Engineer: The target is a DUF3617 family protein from Nitrospira sp., with this sequence: MQIYPCYWVFTIVSTLAFFPVSNSLAEEAIQQGQWRTTEEVLEMVNPLLAPEMIEKRKSTPMTVEFCVRSNSLETLLGVGKDKHGLCEGPINIGMGKISIQRTCTTGLGKSIQKIDGTYTPTRVERIREDTTDTPKGKIHMKTKAVIERIGGECKP
The starting binder is a nanobody, with this sequence: QVQLQESGGGLVQAGGSLRLSCAVSGSNFIILYMGWYRQAPGKQREFVASIIVGDTATYRDSVKGRFTISRDNAKNTVYLQMNSLKPEDTAVYYCNAGLLDESRGFLMQQYWGQGTQVTVSS

Predicted structure:
Amino acid sequence: MQIYPCYWVFTIVSTLAFFPVSNSLAEEAIQQGQWRTTEEVLEMVNPLLAPEMIEKRKSTPMTVEFCVRSNSLETLLGVGKDKHGLCEGPINIGMGKISIQRTCTTGLGKSIQKIDGTYTPTRVERIREDTTDTPKGKIHMKTKAVIERIGGECKP
Amino acid sequence: QVQLQESGGGLVQAGGSLRLSCAVSGSNFIILYMGWYRQAPGKQREFVASIIVGDTATYRDSVKGRFTISRDNAKNTVYLQMNSLKPEDTAVYYCNAGLLDESRGFLMQQYWGQGTQVTVSS
């Protein structure tokens, strides 16, 4: 019968050996909980939408609350792991800074995604610009957002 | 929350037909395009077909003339009619959509279904 080693040995050793810092920091950039996005449209061109919808969106800052169940800033920003190989380009997140530029293949055509900003574990400020050339014309949207944690418990 | 659900996959003999469906559920979104990708074991996911608002369809060359994409706007559903199926069409077929989603600040976001298996036997 293999008997457990003395528990005290495990306690002494376990505090020293088991914190790989850099991978944990990349995956632990933000805290989970209830968050809120406040977003302004800086630029918007979309030939697939009615002009009235474009004007309403441009003139009305949007506020949306949502539950964050991941500590990953990439997931929060909607640029999470692309297992399908449809997006290429640098994702630079670290030291409170965000710099992302990717080209993605979509059903509309190739899309260029740019995100620049800053973050803390509870607050993200970013400028996002998406540009797609489609058979019906160019879709372009540039937004400024503040994305911030407003509580530790998600709303039902 | 936006979800995509595929249906209509299955086993069929070469030369046969299948019709895939994909429904978008949720609230507060505008669909800009829907489409289909496929992935065979050990291979990268590849584009099959897409349809944008205004009904412009685009197809992978190897399926043109055999596959037809269409949509039902009232049901937020896209269909892929697959005719003259070949063994090389065997794959998991994934529904894909580009939406303006209010919960994500009305930026265009891509959404994927979980996939439906299509198997074409000789």
The structures and the binding calls we discuss all come from structure prediction; none of them has been measured.

Engineer: The first mutation is Met108Ile, in CDR3, counting residues sequentially along the chain. Is this variant better, worse, or the same as the parent sequence for binding the target?

Analyst: Better, by prediction, so Ile108 joins the parent sequence. Met108 packs on the target's Leu108, and the shorter Ile108 only grazes it. The modelled gains lie elsewhere: the binder's Tyr37 now hydrogen-bonds to the backbone of the target's Gly107, and Phe106 reaches the target's Glu39 and Val41. The binder's Trp112 loses its packing on the target's His84. The benefit is probably indirect, since the mutated side chain itself touches less.

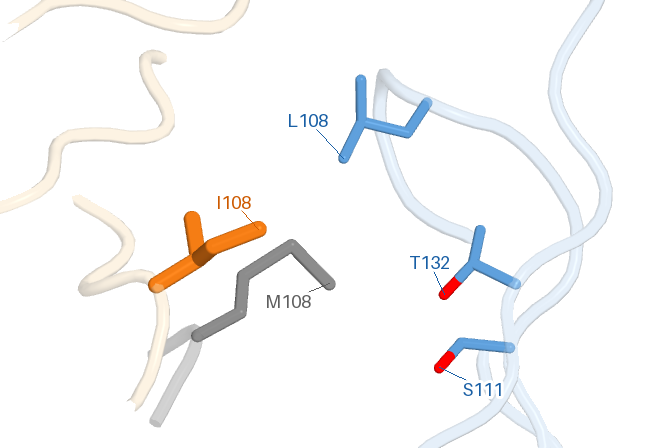
Close-up of Met108Ile, with the old side chain in gray, the new one in orange, and the target's Leu108, Ser111 and Thr132 in blue. These views use one predicted model apiece and draw its polar contacts as dashes; the text counts only contacts that most of the models share.

Engineer: Next is Phe106Tyr, also in CDR3. Is the variant expected to keep, gain or lose binding?

Analyst: It is predicted to lose binding, so Phe106 stays. In the parent sequence, Phe106 packs on the target's Glu39, Val41, Arg57, Met62 and Thr143. Tyr106 keeps only Arg57. The two side chains differ by one hydroxyl, and that added polarity probably sits less well beside greasy residues such as Val41 and Met62.

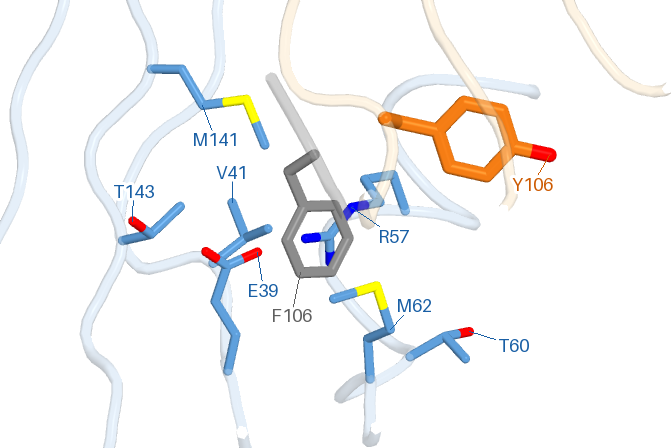
Close-up of Phe106Tyr, with the target's Glu39, Val41, Arg57, Met62 and Thr143 among the residues drawn.

Engineer: Moving to CDR2, does Ser50Asp leave the binder binding the target better or worse than the parent sequence?

Analyst: Far worse, according to the prediction, and Ser50 is kept. The Ser50 side chain hydrogen-bonds to the backbone of the target's Gly107 and packs on that glycine. With Asp50, the model no longer settles on a reliable way for the two proteins to dock, so there are no new contacts to read. A likely reason is that a negative charge replaces a small neutral group where the binder lies close against an uncharged stretch of the target.

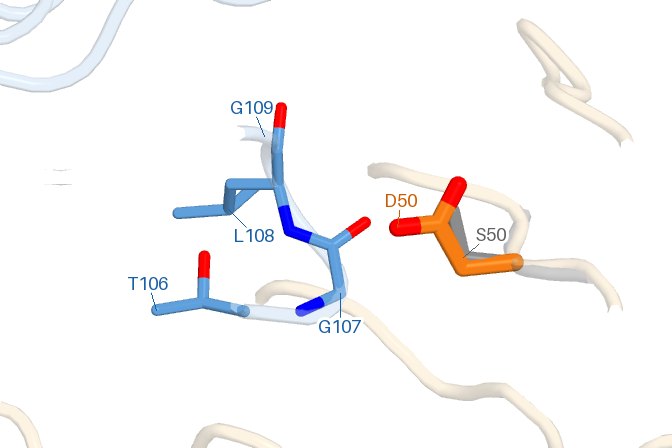
Close-up of Ser50Asp, with the variant laid onto the earlier design's pose and the target's Thr106, Gly107, Leu108 and Gly109 drawn.

Engineer: Now two mutations together, Ser50Asp + Phe106Ser. Is this variant better, worse, or the same as the parent sequence?

Analyst: Far worse, again by prediction, and neither mutation is carried forward. The docking is once more unreliable. Ser50 would lose its place against the target's Gly107, and Phe106 would give up its broad aromatic surface for a small polar side chain. Ser50Asp alone already has an effect this large, so the pair can't show how much Phe106Ser adds.

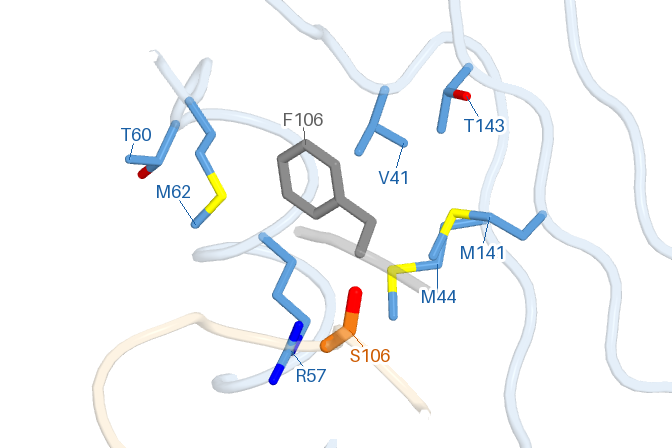
Close-up of Phe106Ser from the double variant, laid onto the earlier design's pose, with the target's Val41, Arg57, Met62 and Met141 among the residues drawn.

Engineer: Back at position 108, the mutation is Ile108Leu. Is binding expected to hold, rise or fall?

Analyst: Binding is predicted to fall, so Ile108 remains. Both side chains are greasy and equal in size, and both only skim the target's Leu108. The visible losses are at neighbours: Phe106 leaves the target's Glu39 and Val41, and the binder's Leu107 leaves the target's Arg128. Side-chain shape at 108 may influence how the rest of CDR3 settles, but the direct contact doesn't explain the result.

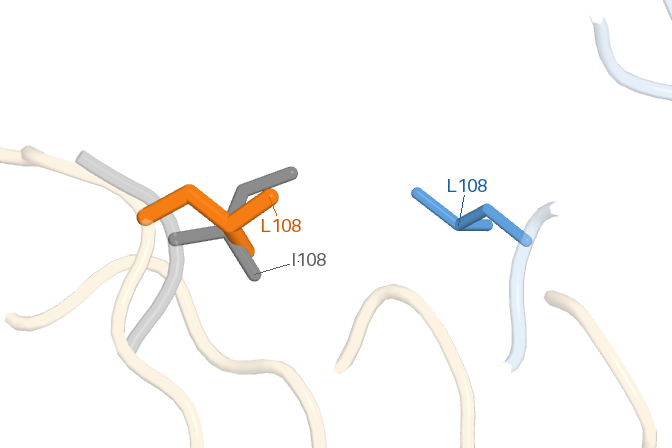
Close-up of Ile108Leu, with the target's Leu108 drawn.

Engineer: Another CDR2 pair follows, Ser50Thr + Val53His. Does it leave the binder better or worse off than the parent sequence?

Analyst: Worse, in the predicted ranking, so both original residues stay. Thr50 keeps the hydrogen bond to the backbone of the target's Gly107 but not the packing on it, while His53 still packs on the target's Leu48. Elsewhere, Tyr37 loses its hydrogen bond to Gly107, Thr56 leaves the target's Pro135, and Phe106 leaves Glu39. Three new contacts, from the binder's Leu107, Ile108 and Gln110, evidently don't compensate. The two mutations came together, so the blame can't be divided.

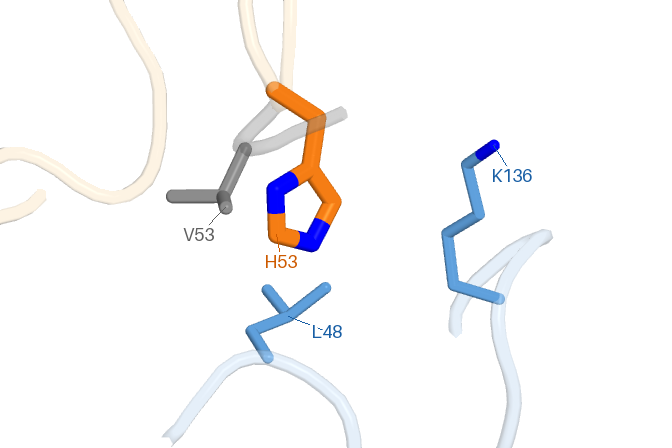
Close-up of Val53His from the double variant, with the target's Leu48 and Lys136 drawn.

Engineer: The next mutation is Leu100Val in CDR3. Is the variant better, worse, or the same as the parent sequence?

Analyst: Better, as modelled, and Val100 enters the parent sequence. The shorter Val100 still packs on the target's Leu49, as Leu100 did. Around it, the binder's Ile30 now reaches Leu49 too, Glu102 forms a salt bridge with the target's Lys56, and Phe106 moves onto Met53 while leaving Glu39, Val41 and Met62. The new pairing of opposite charges probably helps, though the contacts can't prove it is the cause.

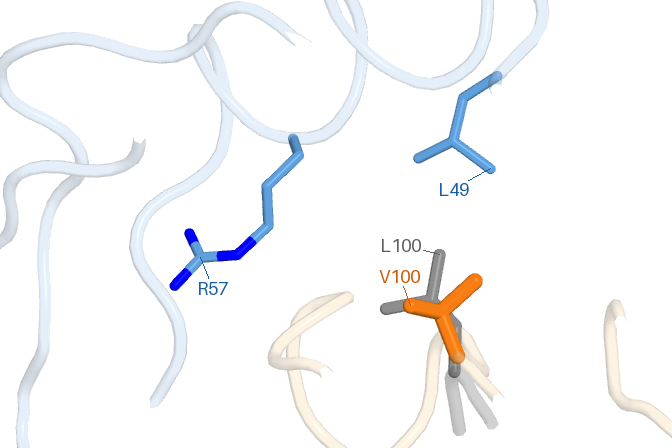
Close-up of Leu100Val, with the target's Leu49 and Arg57 drawn.

Engineer: Gly105 in CDR3 is up next, with Gly105Phe. Is the variant likely to keep, gain or lose binding?

Analyst: Likely to lose binding, on the prediction, so Gly105 stays. Its backbone hydrogen-bonds to the target's Arg57, and that bond survives in the variant. Phe105 even adds packing on the target's Arg57, Thr60 and Met62. In exchange, Phe106 leaves Arg57 and Ile30 leaves Leu49. The bulky newcomer may be displacing its neighbours.

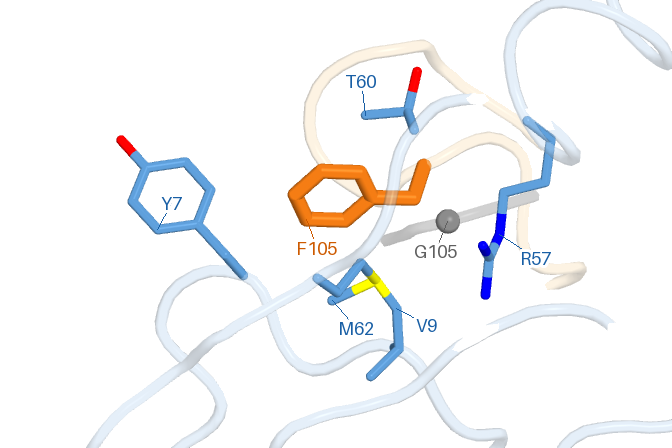
Close-up of Gly105Phe, with the target's Arg57, Thr60 and Met62 among the residues drawn.

Engineer: What about a much smaller change at the same place, Gly105Ala? Does it bind better or worse than the parent sequence?

Analyst: Worse, the predictions say, and Gly105 is kept again. Ala105 retains the backbone hydrogen bond to the target's Arg57 and packs on Arg57 and Met62. Leu107 also gains the target's Met141, while Ile30 loses Leu49. Since even a single methyl group ranks lower, bulk alone is unlikely to be the problem. Glycine's unusual backbone freedom may matter here, but the contacts don't settle it.

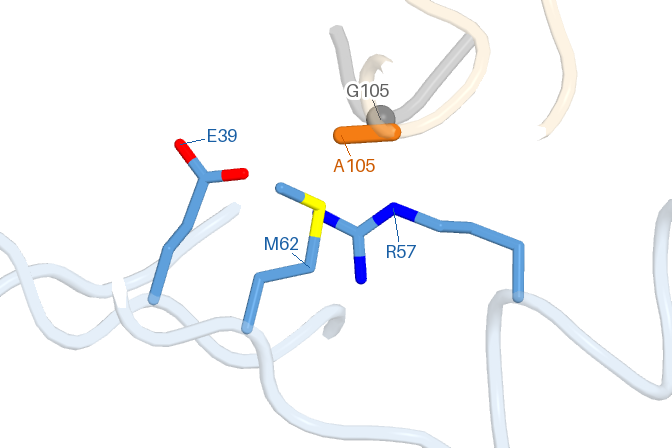
Close-up of Gly105Ala, with the target's Glu39, Arg57 and Met62 drawn.

Engineer: Leu107Arg puts a charge into CDR3. Is this variant better, worse, or the same as the parent sequence?

Analyst: Better, by prediction, and Arg107 is carried forward. Leu107 only brushes the target's Arg128 and Asp130. Arg107 is modelled in salt bridges with the target's Glu39 and Asp130, hydrogen-bonds to Thr143 and packs on Arg128. It also sits near two like charges, Arg126 and Arg128, which is a probable cost. The likeliest reading is that the two acidic partners outweigh it.

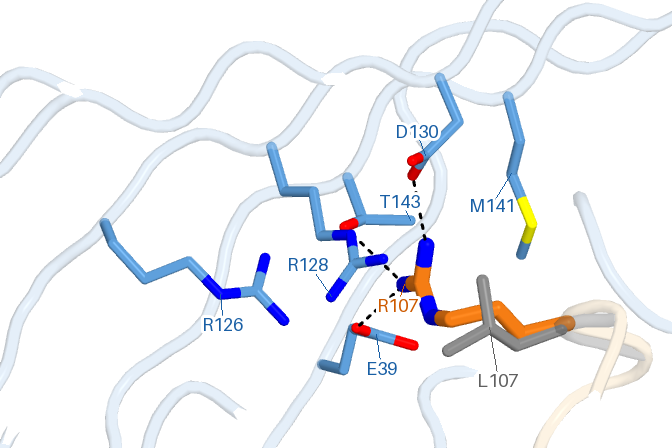
Close-up of Leu107Arg, with the target's Glu39, Arg126, Arg128, Asp130 and Thr143 among the residues drawn.

Engineer: With Arg107 in place, Gly105Tyr comes up. Is binding expected to be kept, gained or lost?

Analyst: Lost, in the predicted comparison, so Gly105 stays. Tyr105 keeps the backbone hydrogen bond to the target's Arg57 and lays its ring on Arg57 and Met62. No contact is seen to disappear, so the contacts don't explain the drop. As with Phe105 and Ala105, touching more of the target here doesn't bring a better prediction.

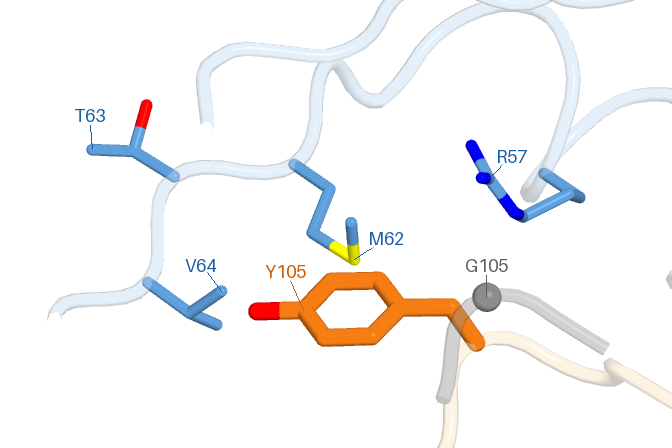
Close-up of Gly105Tyr, with the target's Arg57, Met62, Thr63 and Val64 drawn.

Engineer: In CDR2, does Val53Arg leave the binder better or worse than the parent sequence?

Analyst: Neither; predicted binding looks about equal, and Val53 stays in the parent sequence. Val53 barely meets the target's Leu48 and Lys136. The Arg53 side chain packs on Leu48 and hydrogen-bonds to its backbone. That looks like a gain on paper, but it may be offset by the cost of holding a long, flexible side chain in place.

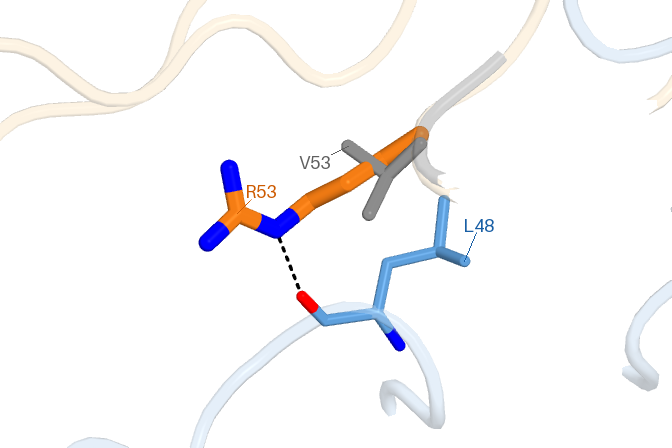
Close-up of Val53Arg, with the target's Leu48 drawn.

Engineer: Two CDR3 mutations come together next, Leu99Val + Gly105Tyr. Is the variant better, worse, or the same as the parent sequence?

Analyst: Worse, as predicted, and neither is carried forward. Position 99 has no steady contact with the target before or after. Tyr105 again packs on the target's Arg57 and Met62 and keeps the backbone hydrogen bond. Meanwhile Arg107 loses its salt bridge with Asp130 and its packing on Arg128, and Ile108 leaves the target's Ile139. Gly105Tyr alone also ranks lower, so it probably contributes, while the effect of Leu99Val stays unknown.

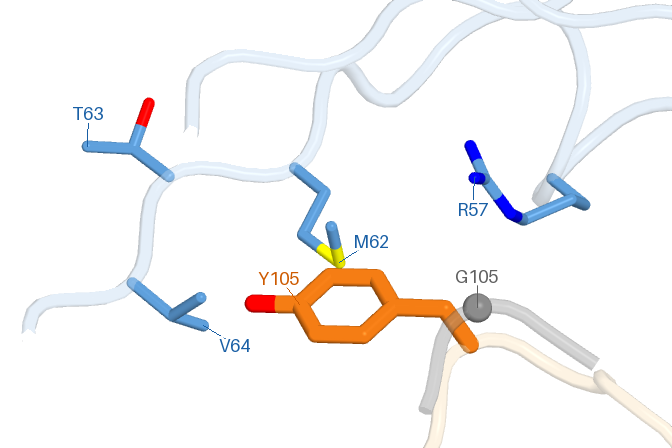
Close-up of Gly105Tyr from the double variant, with the target's Arg57, Met62, Thr63 and Val64 drawn.

Engineer: Phe106Tyr returns, now on the updated parent sequence. Is it expected to keep, gain or lose binding?

Analyst: It is expected to keep binding at about the same level, so Phe106 simply remains. Here Phe106 packs on the target's Leu49, Met53 and Arg57, and Tyr106 holds all three. In the earlier test the ring was placed differently, and tyrosine gave up most of its contacts. The hydroxyl is probably tolerated in this newer placement.

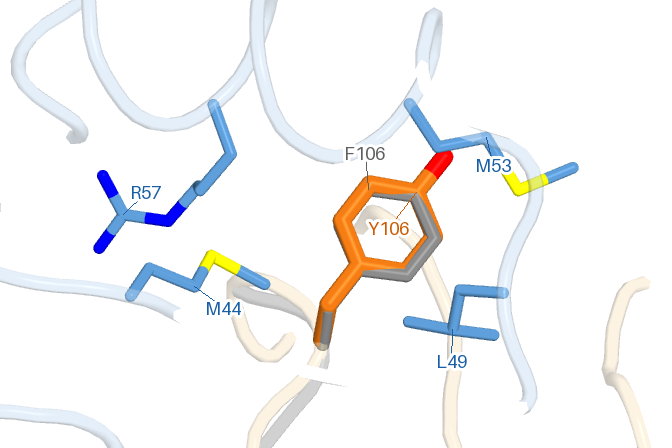
Close-up of Phe106Tyr on the updated parent sequence, with the target's Met44, Leu49, Met53 and Arg57 drawn.

Engineer: Val53Arg also returns, this time paired with a second CDR2 mutation: Val53Arg + Thr58Ile. Better or worse than the parent sequence?

Analyst: Better, the predictions indicate, and both mutations enter the parent sequence. Arg53 makes the same contacts with the target's Leu48 as before. Thr58 barely touches the target's Pro135, whereas the greasier Ile58 packs on it. The binder's Ile52 shifts from Lys136 to Leu48, and Ile108 leaves Ile139. Val53Arg alone is about neutral, so the gain probably depends on Ile58, either by itself or in combination with Arg53. Thr58Ile alone is untested.

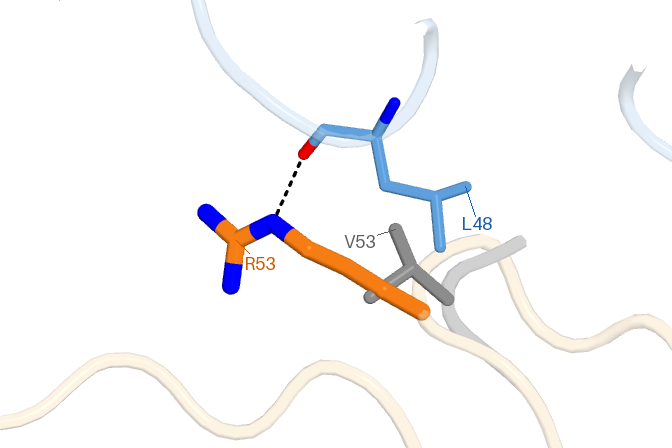
Close-up of Val53Arg from the double variant, with the target's Leu48 drawn.

Engineer: Two prolines go into CDR3 next, Ser103Pro + Gly105Pro. Is this variant better, worse, or the same as the parent sequence?

Analyst: Worse, on the computed ranking, so both original residues stay. Position 103 barely touches the target's Met62 either way. Pro105 loses the backbone hydrogen bond to the target's Arg57 and packs on Met53 instead. Phe106 gains Met62 and Met141, but Arg45 loses its hydrogen bond to the target's His84. Proline's rigid backbone probably suits this loop poorly, though the pair doesn't show which proline matters more.

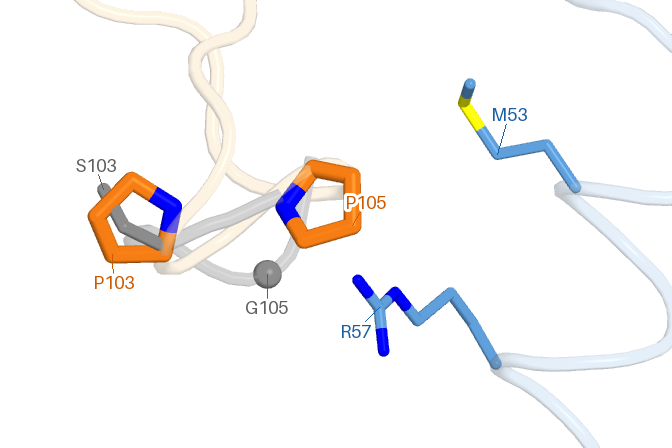
Close-up of Ser103Pro + Gly105Pro, with the old binder laid onto the new pose and the target's Met53 and Arg57 drawn.

Engineer: Gly105Tyr is tried once more, on the current parent sequence. Is it likely to keep, gain or lose binding?

Analyst: Likely to lose binding, by prediction, and Gly105 stays. Tyr105 packs on the target's Arg57, Met62 and Val64 and keeps the backbone hydrogen bond, and Tyr37 regains its bond to the backbone of Gly107. But Arg107 gives up its salt bridge with Asp130, its hydrogen bond to Thr143 and its packing on Arg128, and it comes near the like charge of Arg57. Losing those polar contacts probably costs more than the tyrosine ring adds.

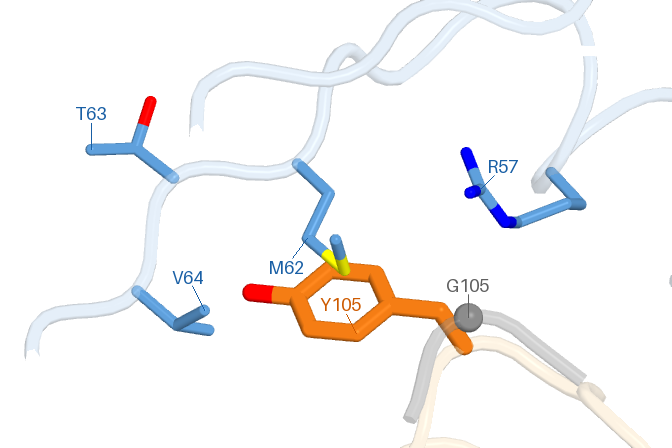
Close-up of Gly105Tyr on the current parent sequence, with the target's Arg57, Met62, Thr63 and Val64 drawn.

Engineer: Which design stands as the overall best?

Analyst: The one carrying Val53Arg, Thr58Ile, Leu100Val, Leu107Arg and Met108Ile. It is predicted to bind far better than the starting nanobody, and its sequence is: QVQLQESGGGLVQAGGSLRLSCAVSGSNFIILYMGWYRQAPGKQREFVASIIRGDTAIYRDSVKGRFTISRDNAKNTVYLQMNSLKPEDTAVYYCNAGLVDESRGFRIQQYWGQGTQVTVSS

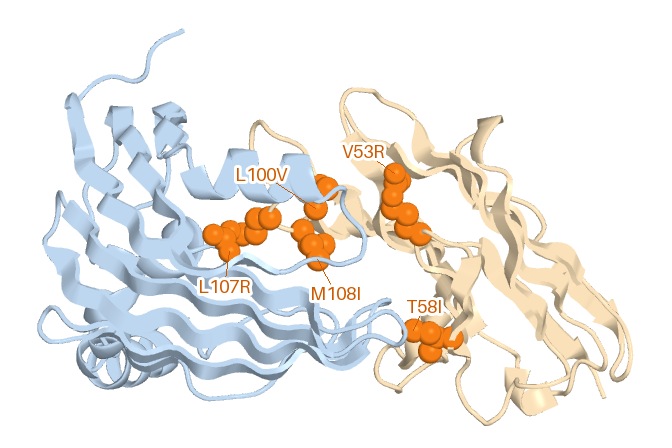
The whole final complex, with the target in pale blue, the binder in pale orange, and the side chains that differ from the start as orange spheres.

Engineer: What, then, does this target want from a binder?

Analyst: In CDR2, the predictions favor a small, neutral side chain at 50, against the target's Gly107. Aspartate there should be avoided; threonine was seen only alongside Val53His, so its own effect is open. Position 53, beside the target's Leu48, accepts valine or arginine about equally. A greasy residue at 58, facing Pro135, looks favorable, though isoleucine was tested only together with Arg53.

In CDR3, position 105 is best left as glycine. Alanine, phenylalanine and tyrosine all rank lower despite added contacts, and proline does so in a pair. Position 106 wants an aromatic ring: phenylalanine is the safer choice, since tyrosine matches it in one setting and falls behind in another. Position 107 favors arginine, which can pair with the target's Glu39 and Asp130, and mutations nearby should leave that pairing intact. Valine at 100 is preferred to leucine, and isoleucine at 108 to methionine or leucine, although direct contacts don't explain the preference at 108.

The binder's Ile30, Tyr33, Arg45 and Trp112 also line the modelled interface. None was mutated, so keeping them is a cautious default, not a tested lesson.